Target sequence, from an effector-binding domain-containing protein of the Terrabacteria group: MFEIRVRDVPQQRVVTEEGLHDQAGLQAWLPGAMARVAERARAAGGLLGTVDWPFLERSGRADELVFVVIYEGNPNEGPTEIEVCAVVATGGDRTIEALREAYVRVTKGDVVSGRLGEVYEAIEKWITANGLSVASAPRETYWTDFGAAQDDDEVFDVAFPVT

Starting binder, a nanobody: QVQLQESGGGLVQAGGSLRLSCTASGRTFGLGRSGWFRQAPGKEREFVATVGRNGRRKDYADSVKGRFTISRDNAKNTVYLQMNSLKPEDTAVYYCAARRWGYGANAETFRYWGQGTQVTVSS

Co-folded model of the target and the binder:
């Protein structure tokens, strides 16, 4: 089944863009939103990548941009507030406070075969079964170009902050 | 275990203004959309205004648009409701509400509630 792990995530400064989208709107909006926040972050002088964040365990790979996408609800149930964040060294629009999260690393194949709902459900059930509580909205942490990925490539982590 | 405490209610003449505050304490990390509902005697609790986690996206009931402004200060764990051009029909107990995450604006989607503060608008 899915391998659920727990990790500490350091405080991250972010440039962000918010939107209100259902699932179809999200798919149309997300690539542009990522490009826009990355451009703003580069203009601010400090876009960070996977080499700057050892907690992502991407060592030995080329530096990859890191995005955090925070979901305030389920876009499959209707229009949902979504925040797309590019992680920066300095400045930014706000700080995501340091946190602990339970997560699953997913492949492109997991996504295109429609298994993300099962991943979210598995993490939530695992959290409860292990005496933890969901502390905040779930997020997806991206480090690769999804469109260019192969089916067996790991493309992002699905995570719930926990206490 | 989040406690919400309202303040700023009271008696005011029609056309006047009040500012409500709602301060969260306890395990406040991760609180998301927060806002205000109100309940007049003999009526159901109704949505007034909510604001998203980052203070950017705001929703208002039609009856208060243009008169009420919601805001939040996350450093102080406080949500504010500025109520201008008050009318007698605004008289109600105002309840602060918050959730960690969720969809919709129905009261049922909010987990944490304050005890309420009375707002009375005299003619």
């Amino acid at each position: 089944m899915f391998e659920i792990r727990v990790r500490d995530v350091p405080q991250q400064r972010v440039v962000t863009e918010e939107g209100l989208h259902d699932q179809a709107g999200l798919q149309a909006w997300l690539p542009g939103a990522m490009a826009r926040v990355a451009e703003r972050a580069r203009a601010a002088g400090g876009l960070l990548g996977t080499v700057d964040w050892p907690f992502l365990e991407r060592s030995g790979r080329a530096d990859e941009l890191v995005f955090v996408v925070i979901y305030e609800g389920n876009p499959n149930e209707g229009p949902t507030e979504i925040e797309v964040c590019a992680v920066v060294a300095t400045g930014g629009d706000r700080t995501i406070e340091a946190l602990r999260e339970a997560y699953v690393r997913v492949t492109k194949g997991d996504v295109v075969s429609g298994r993300l709902g099962e991943v979210y459900e598995a993490i939530e059930k695992w959290i409860t079964a292990n005496g933890l509580s969901v502390a905040s909205a779930p997020r997806e942490t991206y480090w690769t170009d999804f469109g260019a990925a192969q089916d067996d490539d790991e493309v992002f982590d699905v995570a719930f902050p926990v206490t | 275990q989040v406690q919400l405490q309202e303040s700023g209610g009271g008696l005011v003449q029609a056309g006047g203004s009040l500012r409500l505050s709602c301060t969260a304490s306890g395990r406040t990390f991760g609180l998301g959309r927060s806002g205000w509902f109100r309940q007049a005697p003999g009526k159901e609790r109704e949505f007034v205004a909510t604001v998203g986690r980052n203070g950017r996206r705001k929703d208002y009931a039609d009856s208060v648009k243009g008169r009420f402004t919601i805001s939040r200060d996350n450093a102080k764990n406080t949500v504010y409701l500025q109520m201008n051009s008050l009318k007698p029909e605004d008289t109600a107990v105002y309840y602060c509400a918050a959730r960690r995450w969720g969809y919709g604006a129905n009261a049922e989607t909010f987990r944490y509630w304050g005890q309420g503060t009375q707002v009375t608008v005299s003619s």

The target's site combines an acidic strand surface (Glu18, Glu81, Glu83) with stretches around Glu72, Pro79 and Ala135 to Pro138. Nothing here is measured: the structures are computed, and every binding outcome is inferred from them. Residues are numbered sequentially along each chain, with no antibody scheme, and all substitutions are in the binder.

Would you expect Arg27Tyr together with Arg100Ile to destabilise the complex? No, it is predicted to be stabilised, and both are kept. In CDR1, Arg27 only grazes the target's Thr163, whereas tyrosine rests against it and Ala135. In CDR3, isoleucine gives up Arg100's hydrogen bond to the Ala135 backbone but lies along the target's Val134, Ala135 and Ser136. Uncharged side chains plausibly suit this uncharged patch, though neither substitution can be credited alone.

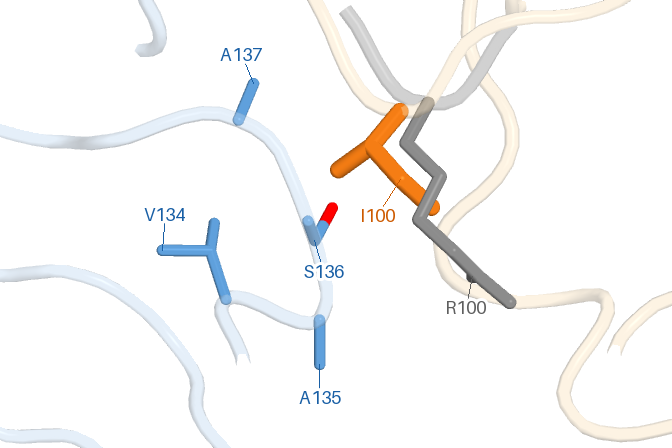
Arg100Ile beside the target's Val134 to Ala137, with the old side chain gray, the new one orange and target residues blue. Dashes in these pictures mark polar contacts in a single prediction; the description keeps to bonds found in a majority of the models.

Does Arg57Tyr compromise binding relative to the running best? No, it is a predicted improvement and is carried forward. In CDR2, Arg57 touches the target's Leu20 and Glu81. Tyrosine keeps both, extends over Glu18 and Gly19, and hydrogen bonds to the Glu18 backbone. The ring's broad cover of the strand seems to outweigh the Glu18 contacts lost by the binder's Asn54 and Arg56.

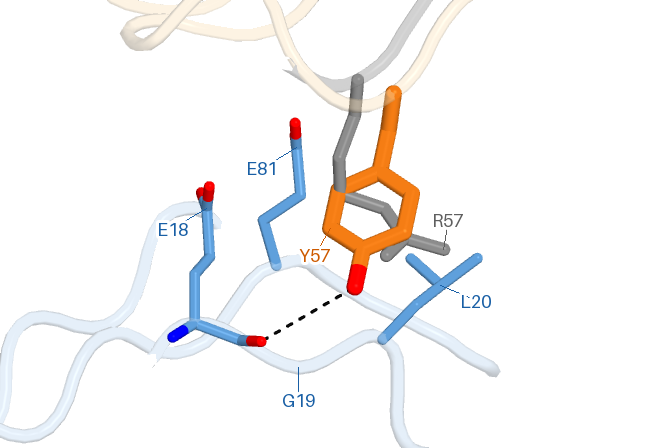
Arg57Tyr with the target's Glu18, Gly19, Leu20 and Glu81.

Is Gly102Met something I'd regret ordering, binding-wise? Probably; predicted binding gets far worse. Gly102 in CDR3 makes a backbone-to-backbone hydrogen bond with the target's Glu72, and with methionine the binder cannot be placed reliably. Such a close approach may leave no room for a side chain, or may need glycine's flexibility.

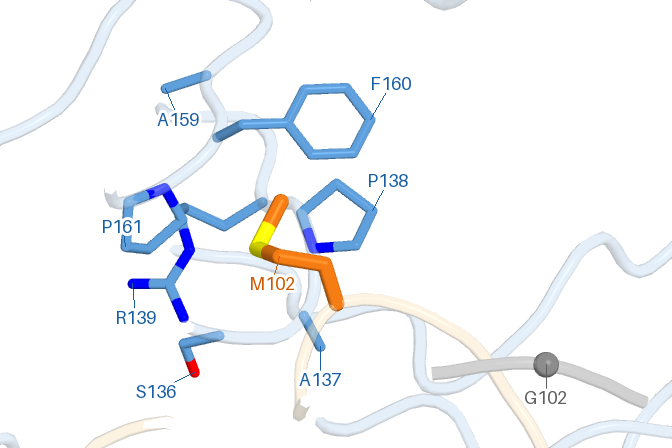
Gly102Met laid onto the earlier design's pose, with the target's Ser136 to Arg139 and Ala159 to Pro161.

What does Tyr103His do to the interaction with the target? It tightens the modelled interaction and joins the running best. Both rings lie against the target's Glu77, Gly78 and Pro79, but histidine adds hydrogen bonds to the backbone of Glu77 and Pro79. Its ring nitrogens probably reach polar groups that tyrosine's distant hydroxyl misses.

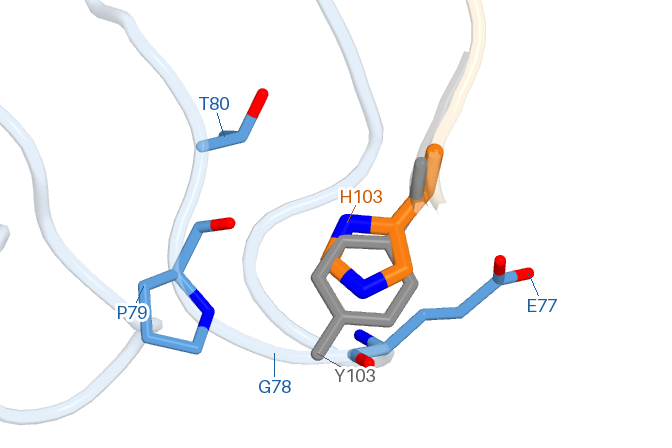
Tyr103His with the target's Glu77 to Thr80.

How would binding shift if the binder took on Arg56Tyr? It is predicted to stay about level, so Arg56 remains. This CDR2 residue trades its salt bridge with the target's Glu18 for ring contact, while the binder's Asn54 regains a hydrogen bond to Glu18. The exchanges may roughly cancel.

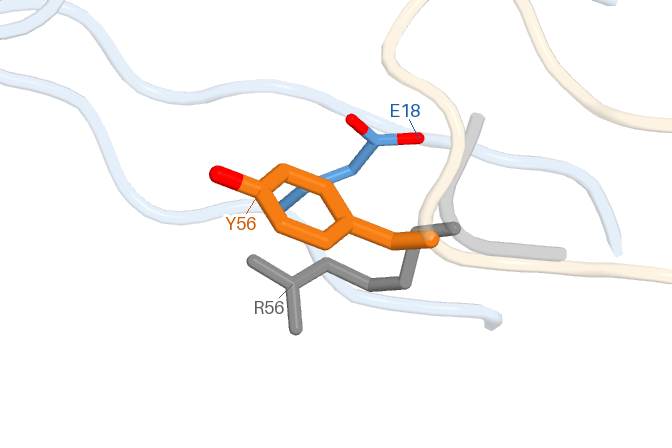
Arg56Tyr with the target's Glu18.

Could you tell me whether Arg53Leu tends to improve or spoil binding? It is predicted to spoil it badly and is dropped. Arg53 in CDR2 lies against the target's Glu72 and forms a salt bridge with it. Leucine is left with only a backbone hydrogen bond to that residue. A short, branched hydrocarbon is probably a poor neighbour for the carboxylate.

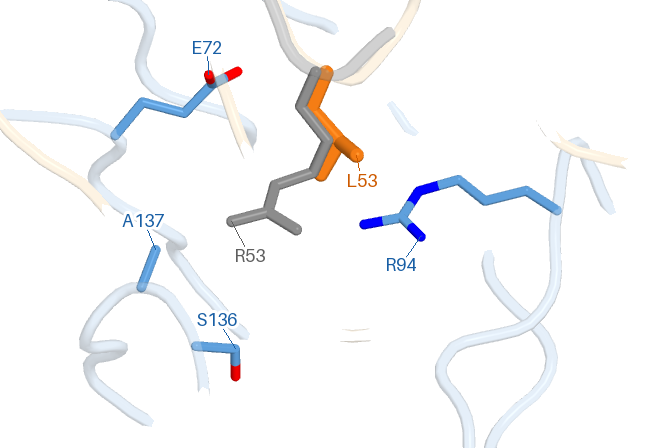
Arg53Leu with the target's Glu72, Arg94, Ser136 and Ala137.

Would you expect Trp101Ala with His103Arg to destabilise the complex? Yes, it is predicted to be greatly destabilised, and neither is kept. Trp101 in CDR3 spans the target's Glu72, Gly73, Ala137, Pro138 and Phe160, while His103 bonds to the backbone around Gly78. The variant has no dependable binding arrangement. Losing the large ring is a plausible cause, but this step cannot separate the two substitutions.

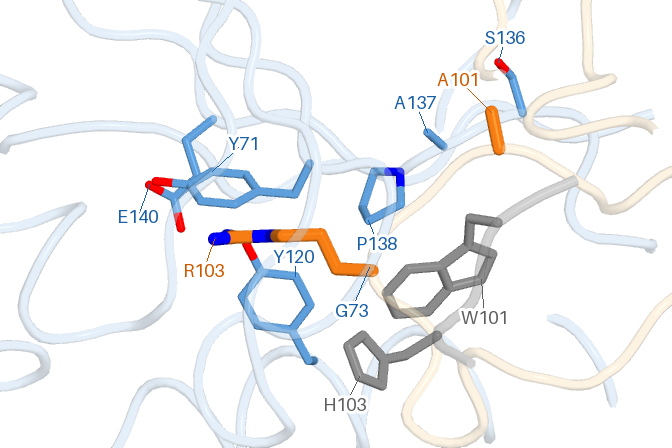
Trp101Ala and His103Arg laid onto the earlier design's pose, with target residues including Tyr71, Gly73, Pro138 and Glu140.

Does Phe29Glu compromise binding relative to the running best? No, it roughly matches it in prediction and is not adopted. Phe29 in CDR1 leans on the target's Glu97, whereas glutamate only brushes Glu97 and Ser136. The ring's contact apparently contributes little.

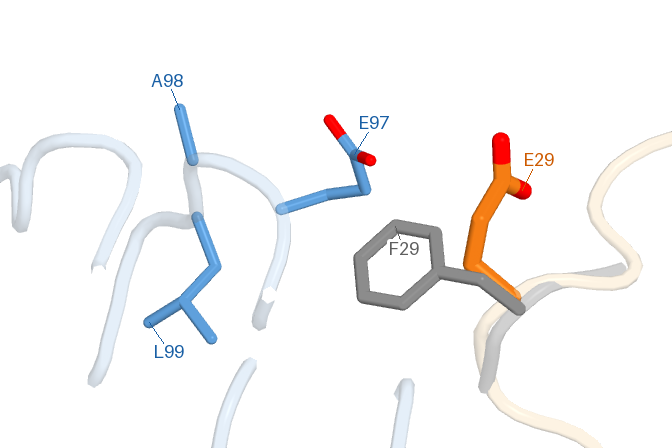
Phe29Glu with the target's Glu97, Ala98 and Leu99.

Is Trp101Leu something I'd regret ordering? Probably; predicted binding falls sharply, so tryptophan stays. With this substitution alone, the modelling no longer settles on a complex. Leucine is hydrophobic too, which suggests that the space between the target's Gly73, Pro138 and Phe160 needs the breadth of tryptophan's flat rings.

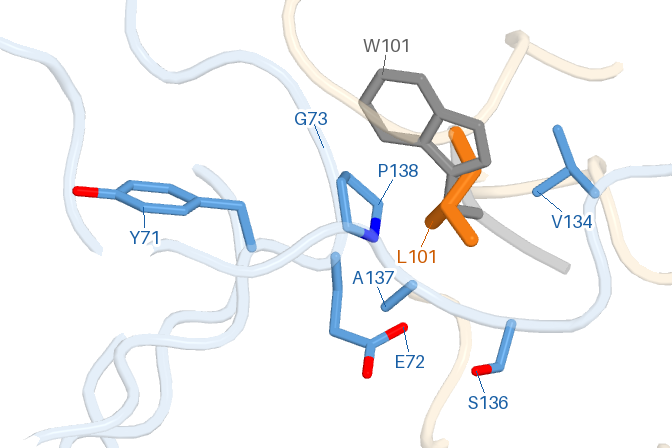
Trp101Leu with target residues including Glu72, Gly73, Ala137 and Pro138.

What does Gly32Asn do to the interaction? It loosens the modelled interaction greatly and is set aside. Gly32 in CDR1 hardly meets the target's Glu72, while asparagine presses against it. The binder's Arg53 loses its close fit to Glu72 and sits near the target's like-charged Arg94. In CDR2, Asn54 also switches from Glu83 to Glu18, and Arg56 loses its salt bridge. The added side chain may crowd Arg53 out of place.

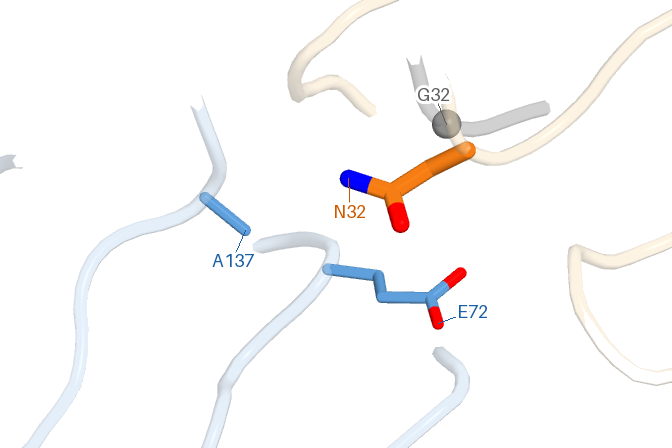
Gly32Asn with the target's Glu72 and Ala137.

How would binding shift with Arg111Lys? It is not predicted to shift appreciably, and Arg111 remains. This CDR3 arginine just skims the target's Val134, and lysine makes no lasting contact, as fits a position at the interface's edge.

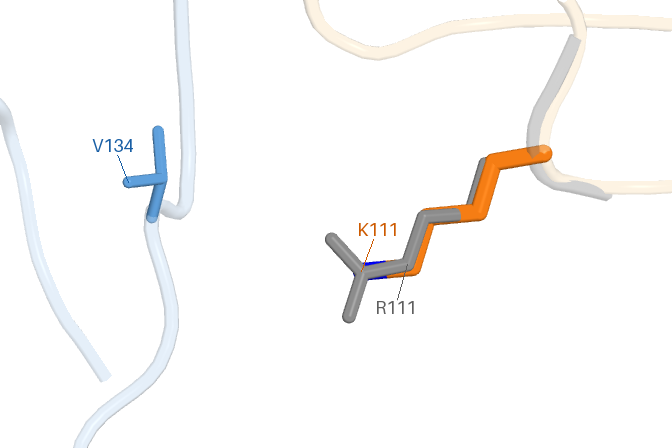
Arg111Lys with the target's Val134.

Does Arg53Lys tend to improve or spoil binding? It seems to do neither in prediction, so arginine stays. Lysine still lies against the target's Glu72, though it loses the salt bridge and approaches Arg94. The binder's Asn54 and Arg56 change just as they do with Gly32Asn, so those shifts alone are unlikely to explain that drop. Set beside leucine, lysine suggests that a long, positive side chain against Glu72 matters more than the salt bridge itself.

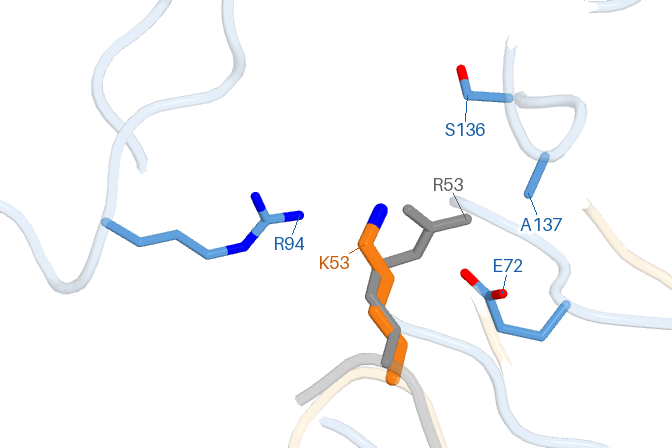
Arg53Lys with the target's Glu72, Arg94, Ser136 and Ala137.

Would you expect Tyr57Val to destabilise the complex? Yes, markedly in the prediction, and tyrosine is retained. Valine touches the target's Leu20 and Glu81 but no longer reaches Glu18 or Gly19. The binder's Asn54 and Arg56 recover contacts with Glu18, apparently without compensating. As with arginine here, the missing feature seems to be cover across the strand.

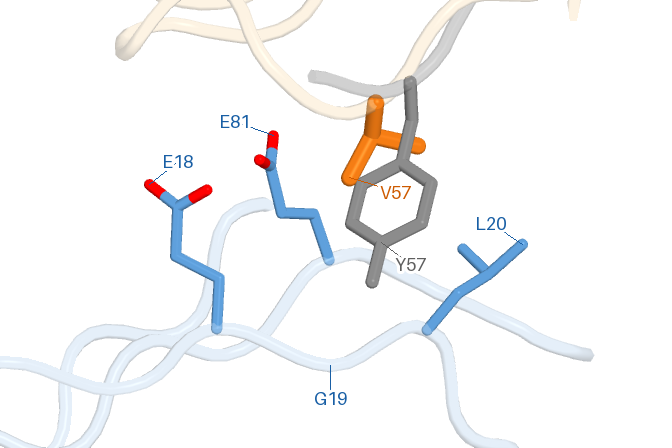
Tyr57Val with the target's Glu18, Gly19, Leu20 and Glu81.

Does Ile100Arg with Trp101Leu compromise binding relative to the running best? Yes, severely in the prediction, and both are discarded. Ile100 normally lies on the target's Ala135 and Ser136, next to Trp101's broad contact, but this variant finds no convincing placement. Trp101Leu does that by itself, so the step says little about arginine at 100.

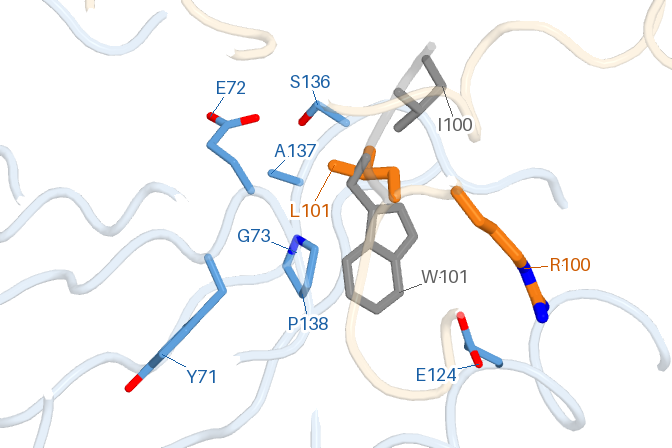
Ile100Arg and Trp101Leu with target residues including Glu72, Gly73, Glu124 and Pro138.

Is Gly30Tyr something I'd regret ordering? Probably; predicted binding gets worse, and glycine stays. Gly30 in CDR1 only grazes the target's Ala135 to Ala137. Tyrosine settles on Ala135 and Thr163, but the binder's Tyr27 loses Thr163. The two rings seem to compete for one patch.

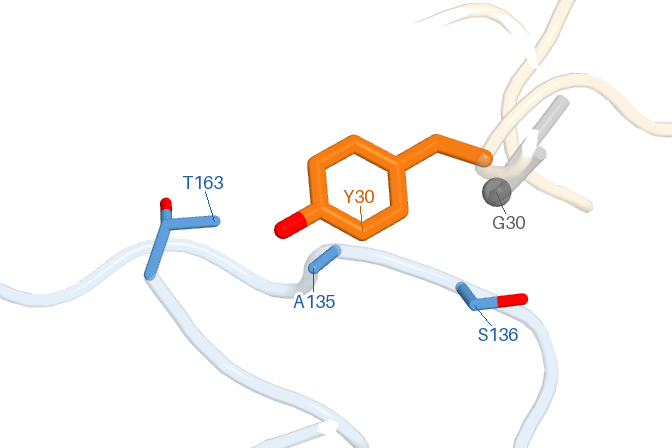
Gly30Tyr with the target's Ala135, Ser136 and Thr163.

What do Tyr27Lys and Gly102Leu together do to the interaction? They are predicted to loosen it drastically, and neither is kept. Tyr27 rests on the target's Ala135 and Thr163 and Gly102 bonds to the Glu72 backbone, but no trustworthy complex emerges once both are replaced. This echoes Gly102Met, although lysine's share is unknown.

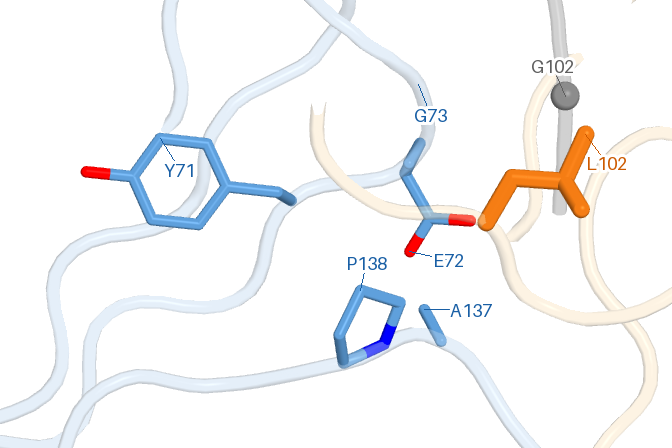
Gly102Leu laid onto the earlier design's pose, with the target's Tyr71 to Gly73, Ala137 and Pro138.

The best design overall carries Arg27Tyr, Arg57Tyr, Arg100Ile and Tyr103His. It is predicted to bind far better than the start, through a confidently modelled interface.

Final sequence: QVQLQESGGGLVQAGGSLRLSCTASGYTFGLGRSGWFRQAPGKEREFVATVGRNGRYKDYADSVKGRFTISRDNAKNTVYLQMNSLKPEDTAVYYCAARIWGHGANAETFRYWGQGTQVTVSS

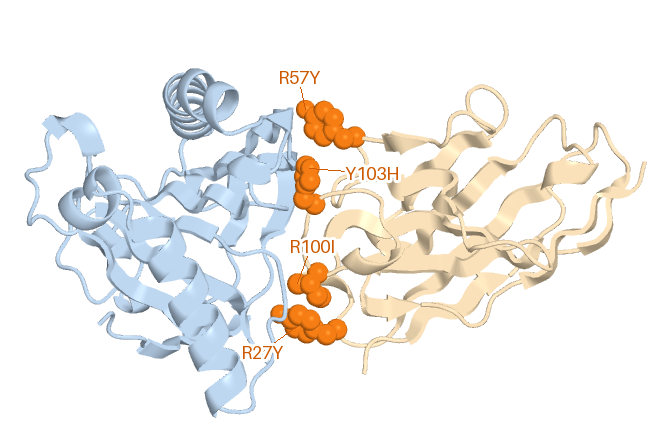
The whole final complex, with the target pale blue, the binder pale orange and side chains that differ from the start as orange spheres.

For this target, the predictions favor a CDR3 with tryptophan at 101 reaching from Gly73 to Phe160, glycine at 102 against the Glu72 backbone, and histidine at 103 bonding to the backbone of Glu77 and Pro79. In CDR2 they favor a long, positive side chain at 53 beside Glu72 and tyrosine at 57 across Glu18 to Leu20. Tyr27 and Ile100 are favored as a pair around Ala135. The binder's Arg33 forms a salt bridge with Glu81 and Asn54 bonds to Glu83, though neither is varied here. Positions 29, 56 and 111 tolerate the substitutions tried. The predictions argue against shrinking 57 or 101, placing leucine at 53, or adding bulk to the binder's glycines at 30, 32 and 102.